# Side chains at the interface of an ErfK/YbiS/YcfS/YnhG minibinder

The target, an ErfK/YbiS/YcfS/YnhG protein from Actinomycetes: MTSAATPRRRAVLRAALAGSLAGALAACSGSEDAEPSGESAGDGAGTTEPEEGAGSAEQSSDPEATSAEAARPETIVATALVDQLQVFAEPEDMDAVGESREPEMVLDRTERTTGQLVLLALQTGDVWTQVQLPVRPNGSTGWVRSNQVSHSGHSFRIDVDLAGHEIVVTNAGTEVARTPVGVGRSDRPTPGGDYFVTELLQPPDPDGIYGPYAYGLSGYSDVVMDFRGGEGVIGIHGTNEPELIGTDVSSGCIRMDNAEIVRLVEQVGLPLGTPVTIRA

The starting minibinder, 67 residues long: MNEEDAKLIDFKDDVIQIFILRLFQLWMRGGMTEREFARLKLPELSDREINAIAYYIAKAREAYERR

A model of the two together, with the target as the first chain:
């Protein structure tokens, strides 16, 4: 007997895959008067001041300058409302000669494993939202129309210390996880930088080398570039070699204990779009 | 499946494995063979490279079916 009587009604999934080639157009007529939802991210009042990023007040008031009880989310996530999300190099409709700008690239949400295209928002405005892009080169950014994404907020952060072999997850400054990790070895290093969680994958063998879960990040290996550069995605995943945690063991991914990644997924509920800072 | 062609992929590379897992999850959504799907997603690869990708998608399927 096959497992679970899970209905093969997931033929919907098969139809969605078969239709991905046909659904090439972001035909969402986002000209509706829906307010850009960026401000609904729990705005207290007053604008968000320059963030921690060494704000000018950092030397004098940084640790608590924005500690007001507004409960303002630290992170805004932009989730595509269309299948084909156009990304522009500049937040403008027209170029210098008055012609409509062409997109720099198009991101296809039907090519995502969950059918959702989730991006980390860097700036939000009524018309344009700046996002970090899950493409090479690492750190790429672009602009999307605010009416083609929904905005949501959270305050999770992931910090990885490569030299210390440790990952720390916080929510609104409160530590929710701290655990040792394995990182990339010297000939295939984990690249430092600022990234975000783009996807959650469930390896088919939870006792296998990737454990029960794998997060894909927006970053890519600097040295593994096989198969037209689509491979080499940096991930955070479990392991069947827990004795190697705390060492330079991987080809770029961050490996953690299986119980810890299960906790992040199932108890903490770490969202897509969580920013990840990887420090050398 | 051709195990010789599978050697084109260094399966020990964690970052390659995330790519394969992504392909596997996308493959599960459709009614294609692993090889047809690999060719669809990576049309410019050689036949041997497509065979390697399809092999690892099939290995992922076999592991999934044992759960």

The site consists mostly of target loops, with a few strand and helix residues. The binder's second helix runs across it, from Asp14 beside target His237, Cys253 and Arg255 to Arg29 beside target Thr110. Other binder side chains gather around target Pro204 and Phe227.

Every structure and binding effect described here is predicted by computation, not measured. Mutations are always in the binder, and each mutant is made from and compared with the best design so far.

## Along the second helix

Q: Gln25 lies against target Thr113 and Leu201 and hydrogen-bonds to the backbone of Gln202. What does Gln25 to Val do?

A: It is predicted to be harmless but no improvement, so Gln25 stays. The binder shifts, and the shorter valine reaches only target Thr113. Glutamine's additional contacts seem to be worth little.

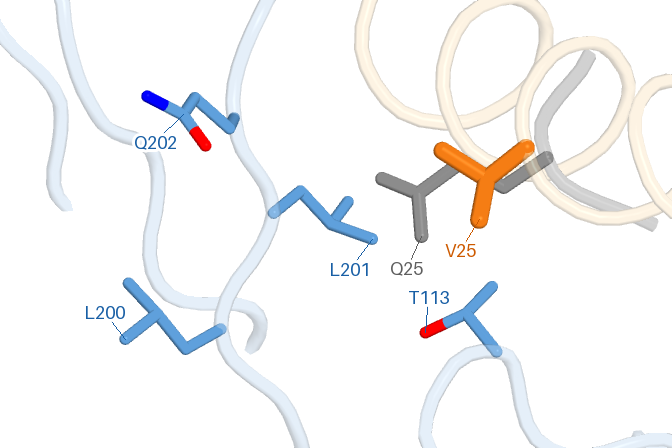
Gln25 to Val near target Thr113, Leu201 and Gln202, with the old side chain gray, the new one orange and target residues blue. Only one of the repeated predictions is pictured each time, with dashes for its possible hydrogen bonds; the description keeps to bonds found in a majority of the models.

Q: Val15 nestles among target Ser221, Val224, Gly232, Val233, Ile234 and Gly252. How does Val15 to Gln fare?

A: Computed binding stays about level, and Val15 remains. In a shifted pose, glutamine gives up some packing but hydrogen-bonds to the backbone of target Gly232 and Val233. Those gains may offset the losses.

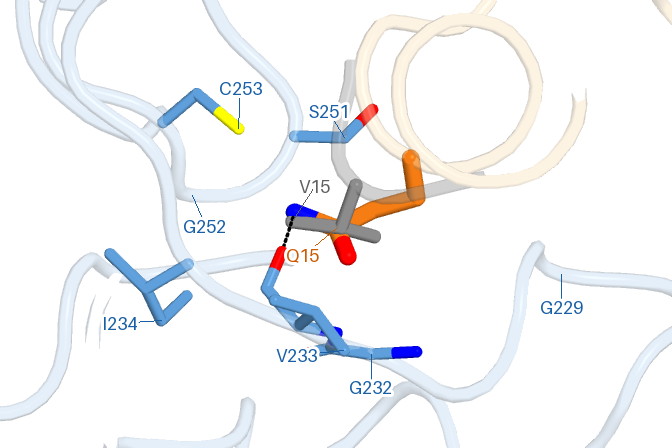
Val15 to Gln near target Gly232, Val233 and Ser251.

Q: Arg29 hydrogen-bonds to the target backbone at Thr110 and Arg112. What follows from Arg29 to Gln?

A: The calculation has no clear preference, so Arg29 is retained. Glutamine bonds to the backbone of target Thr113 instead, suggesting that a neutral hydrogen-bond donor can serve here too.

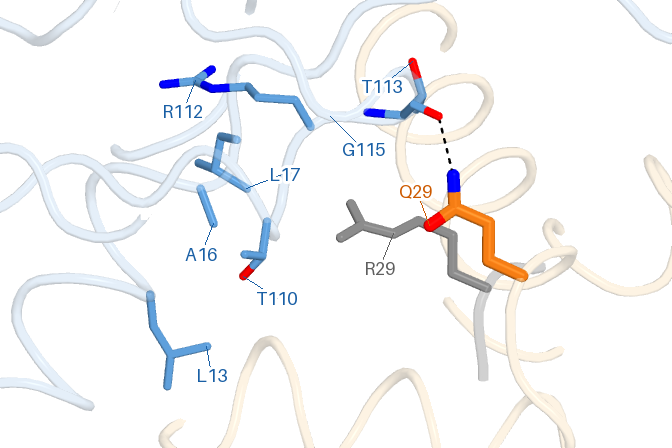
Arg29 to Gln near target Thr110, Arg112 and Thr113.

Q: Ile18 rests on target Val233. What is the effect of Ile18 to Leu?

A: This mutant is more likely to bind, by the model, and becomes the best design so far. Leu18 still touches target Val233, and adds both packing and a backbone hydrogen bond with Tyr210 as the binder resettles. Moving the side chain's branch one carbon outward probably improves the fit against that ring, and leucine generally suits helices better.

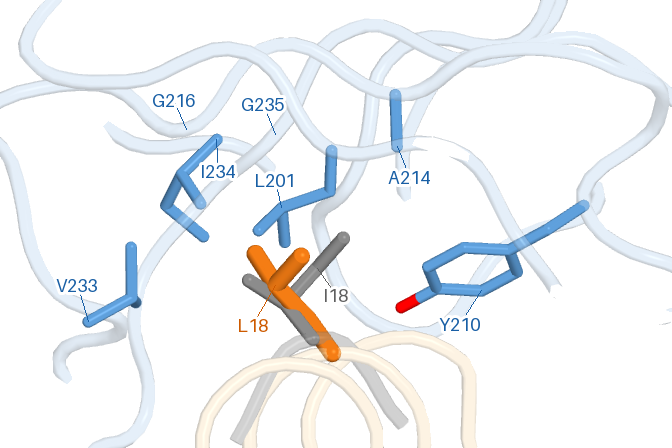
Ile18 to Leu near target Leu201, Tyr210 and Val233.

## Around target Glu111, Glu199 and Arg228

Q: Glu44, in a binder loop, now only grazes target Arg228. How does Glu44 to Thr compare?

A: Computed binding goes down, so Glu44 stays. Threonine makes no lasting contact with the target. The contacts explain little here, though longer-range attraction between glutamate and arginine may be lost.

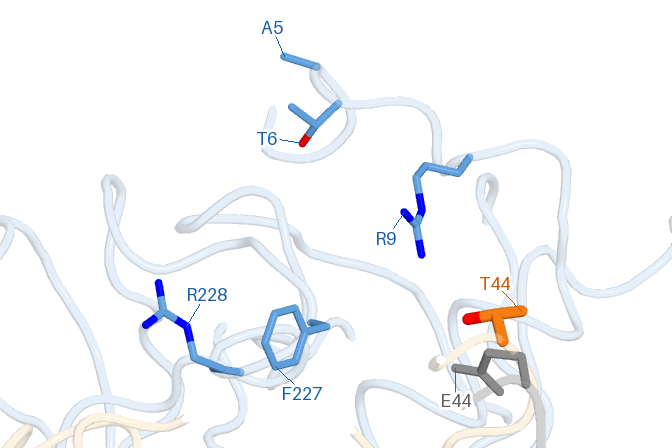
Glu44 to Thr near target Phe227 and Arg228.

Q: Arg22 forms a salt bridge with target Glu199, touches Thr113 and sits near the like-charged Arg112. Binder Lys41 pairs with target Glu111. What happens with Arg22 to Met plus Lys41 to Met?

A: The pair is expected to reduce affinity and is dropped. In a shifted pose, Met22 lies against target Thr113, Glu199, Leu201 and Val233, while Met41 meets target Leu17. Nonpolar packing apparently fails to replace the salt bridges, although the cost cannot be assigned to either mutation.

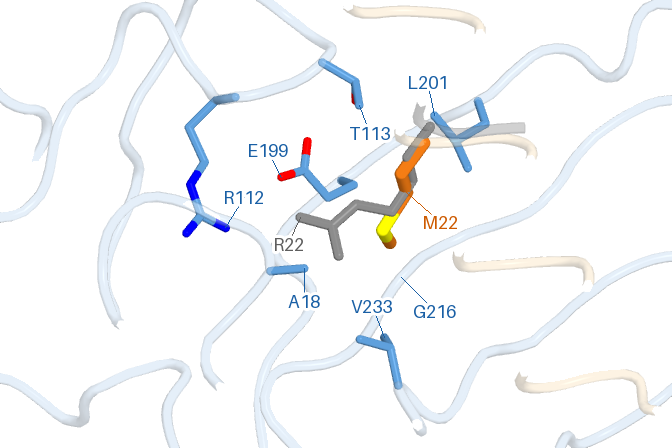
Arg22 to Met near target Arg112, Thr113, Glu199 and Leu201.

Q: The binder's loop residue Leu42 brushes target Phe227. What comes of Leu42 to Phe?

A: The mutation is predicted to be neutral and is not kept. The new ring finds no stable partner, which may be why it adds nothing, although a shift brings binder Glu49 against target Phe227.

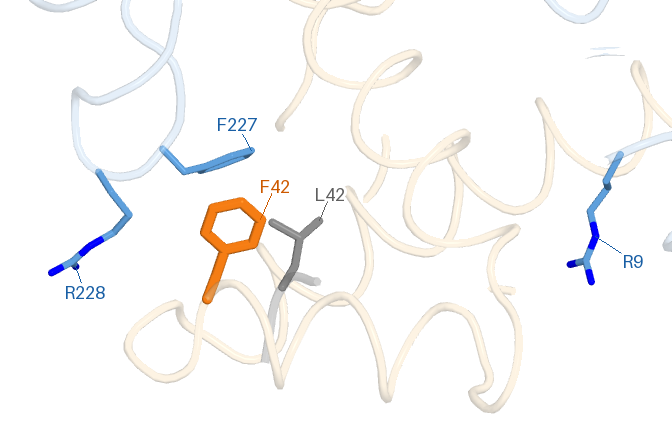
Leu42 to Phe near target Phe227 and Arg228.

## The target loops at Pro204 and Ser251

Q: Tyr64, on the binder's fourth helix, lies against target Pro204. What does Tyr64 to Asp do?

A: It is strongly disfavored by the calculation, and Tyr64 stays. The binder can no longer be placed reliably, so its new contacts are unknown. Aromatic rings pack well against proline, and a small, charged aspartate probably cannot supply that surface.

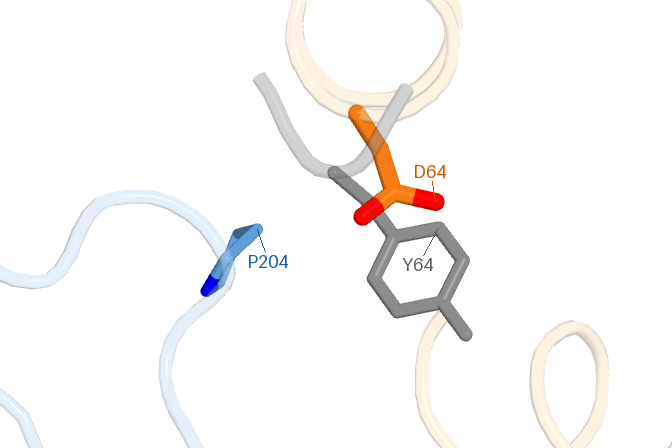
Tyr64 to Asp, laid onto the earlier design's pose, beside target Pro204.

Q: Lys41 makes its salt bridge with target Glu111, and binder Ala63 touches target Pro204. How do Lys41 to Arg and Ala63 to Met fare together?

A: Computed binding falls sharply, and neither is kept. The pose moves, Arg41 hardly reaches target Glu111, and Met63 contacts target Pro204 and Asp205. The lost salt bridge, the extra bulk beside the proline, or both could be responsible.

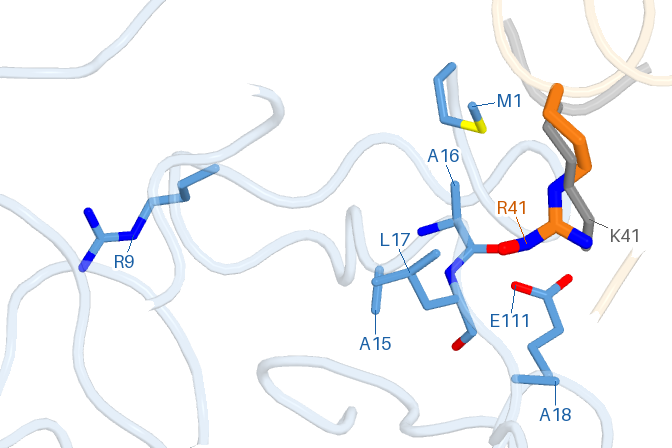
Lys41 to Arg near target Leu17 and Glu111.

Q: Asp13, in a binder loop, forms a salt bridge with target Arg188 and a hydrogen bond with Ser251. What about Asp13 to Trp?

A: This mutant is far less likely to bind, by the model, and is set aside. No dependable pose emerges. Tryptophan removes the negative charge and is probably too bulky for this polar spot.

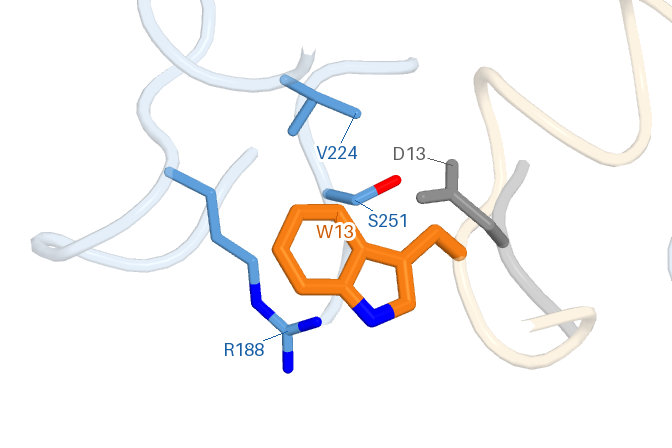
Asp13 to Trp near target Arg188, Val224 and Ser251.

Q: Ala60 has only a glancing contact with target Pro204, where binder Tyr64 rests. What results from combining Ala60 to Asn with Tyr64 to Asp?

A: The combination is predicted to be very harmful and is discarded. Its placement on the target is uncertain. Tyr64 to Asp alone suffices for a large drop, so all this shows about Asn60 is that it offers no rescue.

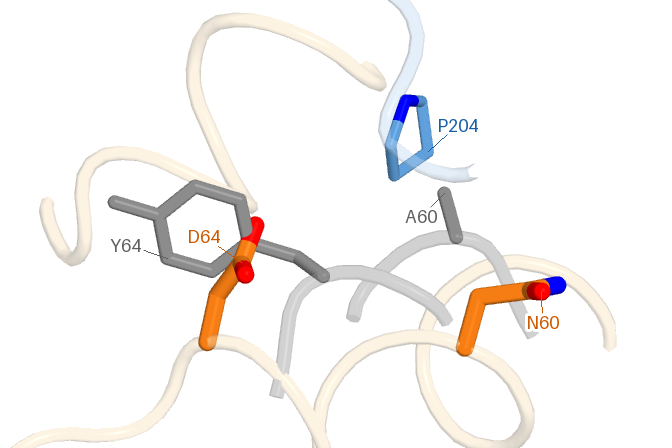
Ala60 to Asn and Tyr64 to Asp, laid onto the earlier design's pose, beside target Pro204.

Q: Gly30, in a binder loop, has no regular target partner, and Ala60 just reaches target Pro204. What do Gly30 to Thr and Ala60 to His do together?

A: They are expected to enhance affinity greatly, and this mutant becomes the best design so far. His60 settles against target Pro204, while Thr30 makes no persistent contact. The pose shifts, pairing binder Lys12 with target Glu241 and bonding binder Arg29 to the backbone of target Thr113. Another ring against the proline is a plausible reason, but threonine could also help by restricting its loop, and neither mutation is tested alone.

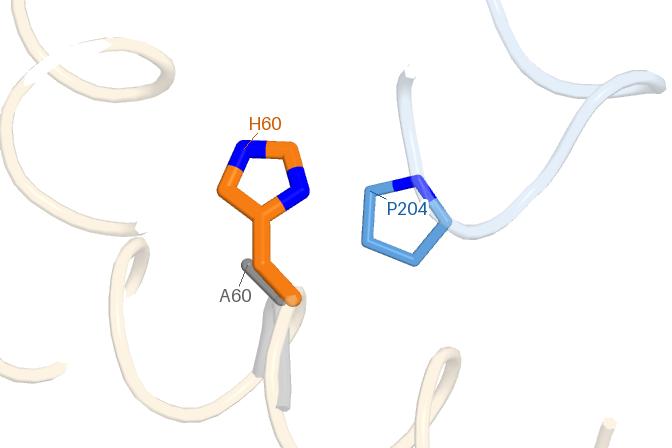
Ala60 to His beside target Pro204.

## The second helix and the loop before it

Q: Ile16 now makes only faint contact with target Phe227. How does Ile16 to Met compare?

A: Predicted binding hardly moves, so Ile16 stays. Methionine lies against target Val224, Asp226 and Phe227. The added packing brings no evident benefit, perhaps because ordering a flexible side chain has a cost.

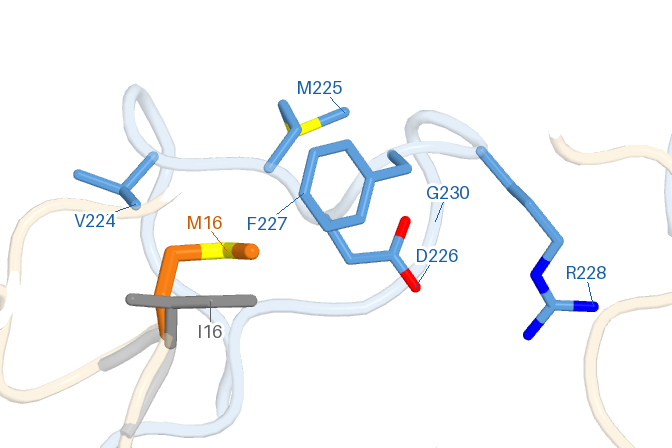
Ile16 to Met near target Val224, Asp226 and Phe227.

Q: The binder's loop residue Phe11 skims target Ile209. What is the effect of Phe11 to Pro?

A: The calculation favors it, making this the best design so far. Proline touches target Ile209 just as lightly. As the pose adjusts, binder Leu45 moves from target Arg228 to Phe227, and binder Leu18 leaves target Val233. Proline's own contacts do not explain the gain; it may stiffen the loop leading to binder Asp13 and Asp14.

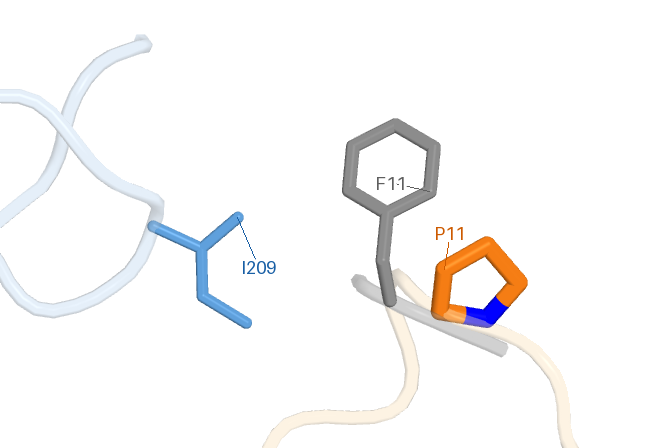
Phe11 to Pro beside target Ile209.

Q: Gln25 now touches only target Thr113, and binder Met28 has no consistent target contact. What happens with Gln25 to Val plus Met28 to Leu?

A: The mutant is about as likely to bind, by the model, and is not adopted. Despite a shift, Val25 still meets target Thr113, and Leu28 finds no steady partner. As before, binder position 25 appears not to need glutamine's amide.

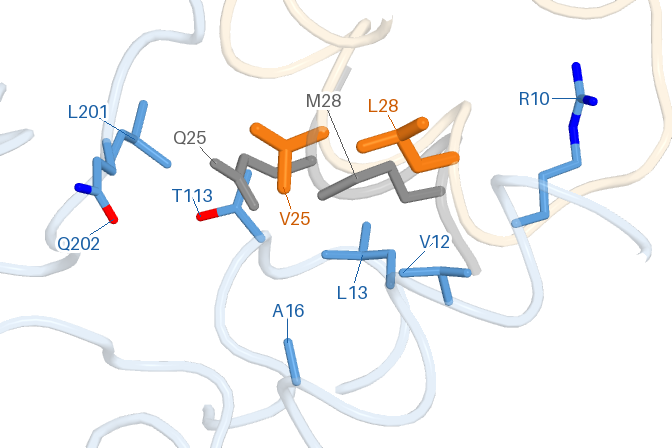
Gln25 to Val and Met28 to Leu near target Thr113, Leu201 and Gln202.

## The whole interface

The best design overall carries Phe11 to Pro, Ile18 to Leu, Gly30 to Thr and Ala60 to His, and is predicted to be far more likely to bind than the start.

Its sequence: MNEEDAKLIDPKDDVIQLFILRLFQLWMRTGMTEREFARLKLPELSDREINAIAYYIAKHREAYERR

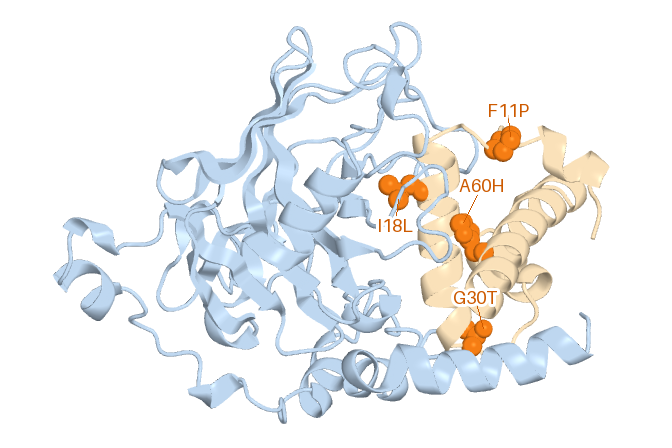
The final complex, with the target pale blue, the binder pale orange and side chains that differ from the start as orange spheres.

The predictions favor a binder that covers the target's rings: leucine at position 18 against target Tyr210, and an aromatic Tyr64 against target Pro204. They also favor proline at binder position 11, and His60 together with Thr30. Binder Ile9, Phe19, Leu45 and Ile53 surround target Phe227, though none is varied here.

Among the binder's charged residues, the predictions favor keeping Asp13 by target Ser251, Glu44 in its loop, and the combination of Arg22 and Lys41 facing target Glu199 and Glu111. Binder Asp14, also unvaried, bonds to target His237 and Arg255. Binder positions 15, 16, 25, 28, 29 and 42 tolerate the substitutions tried.

The binder changes to avoid, by these predictions, are aspartate at 64, tryptophan at 13, threonine at 44, methionines at both 22 and 41, and Arg41 combined with Met63.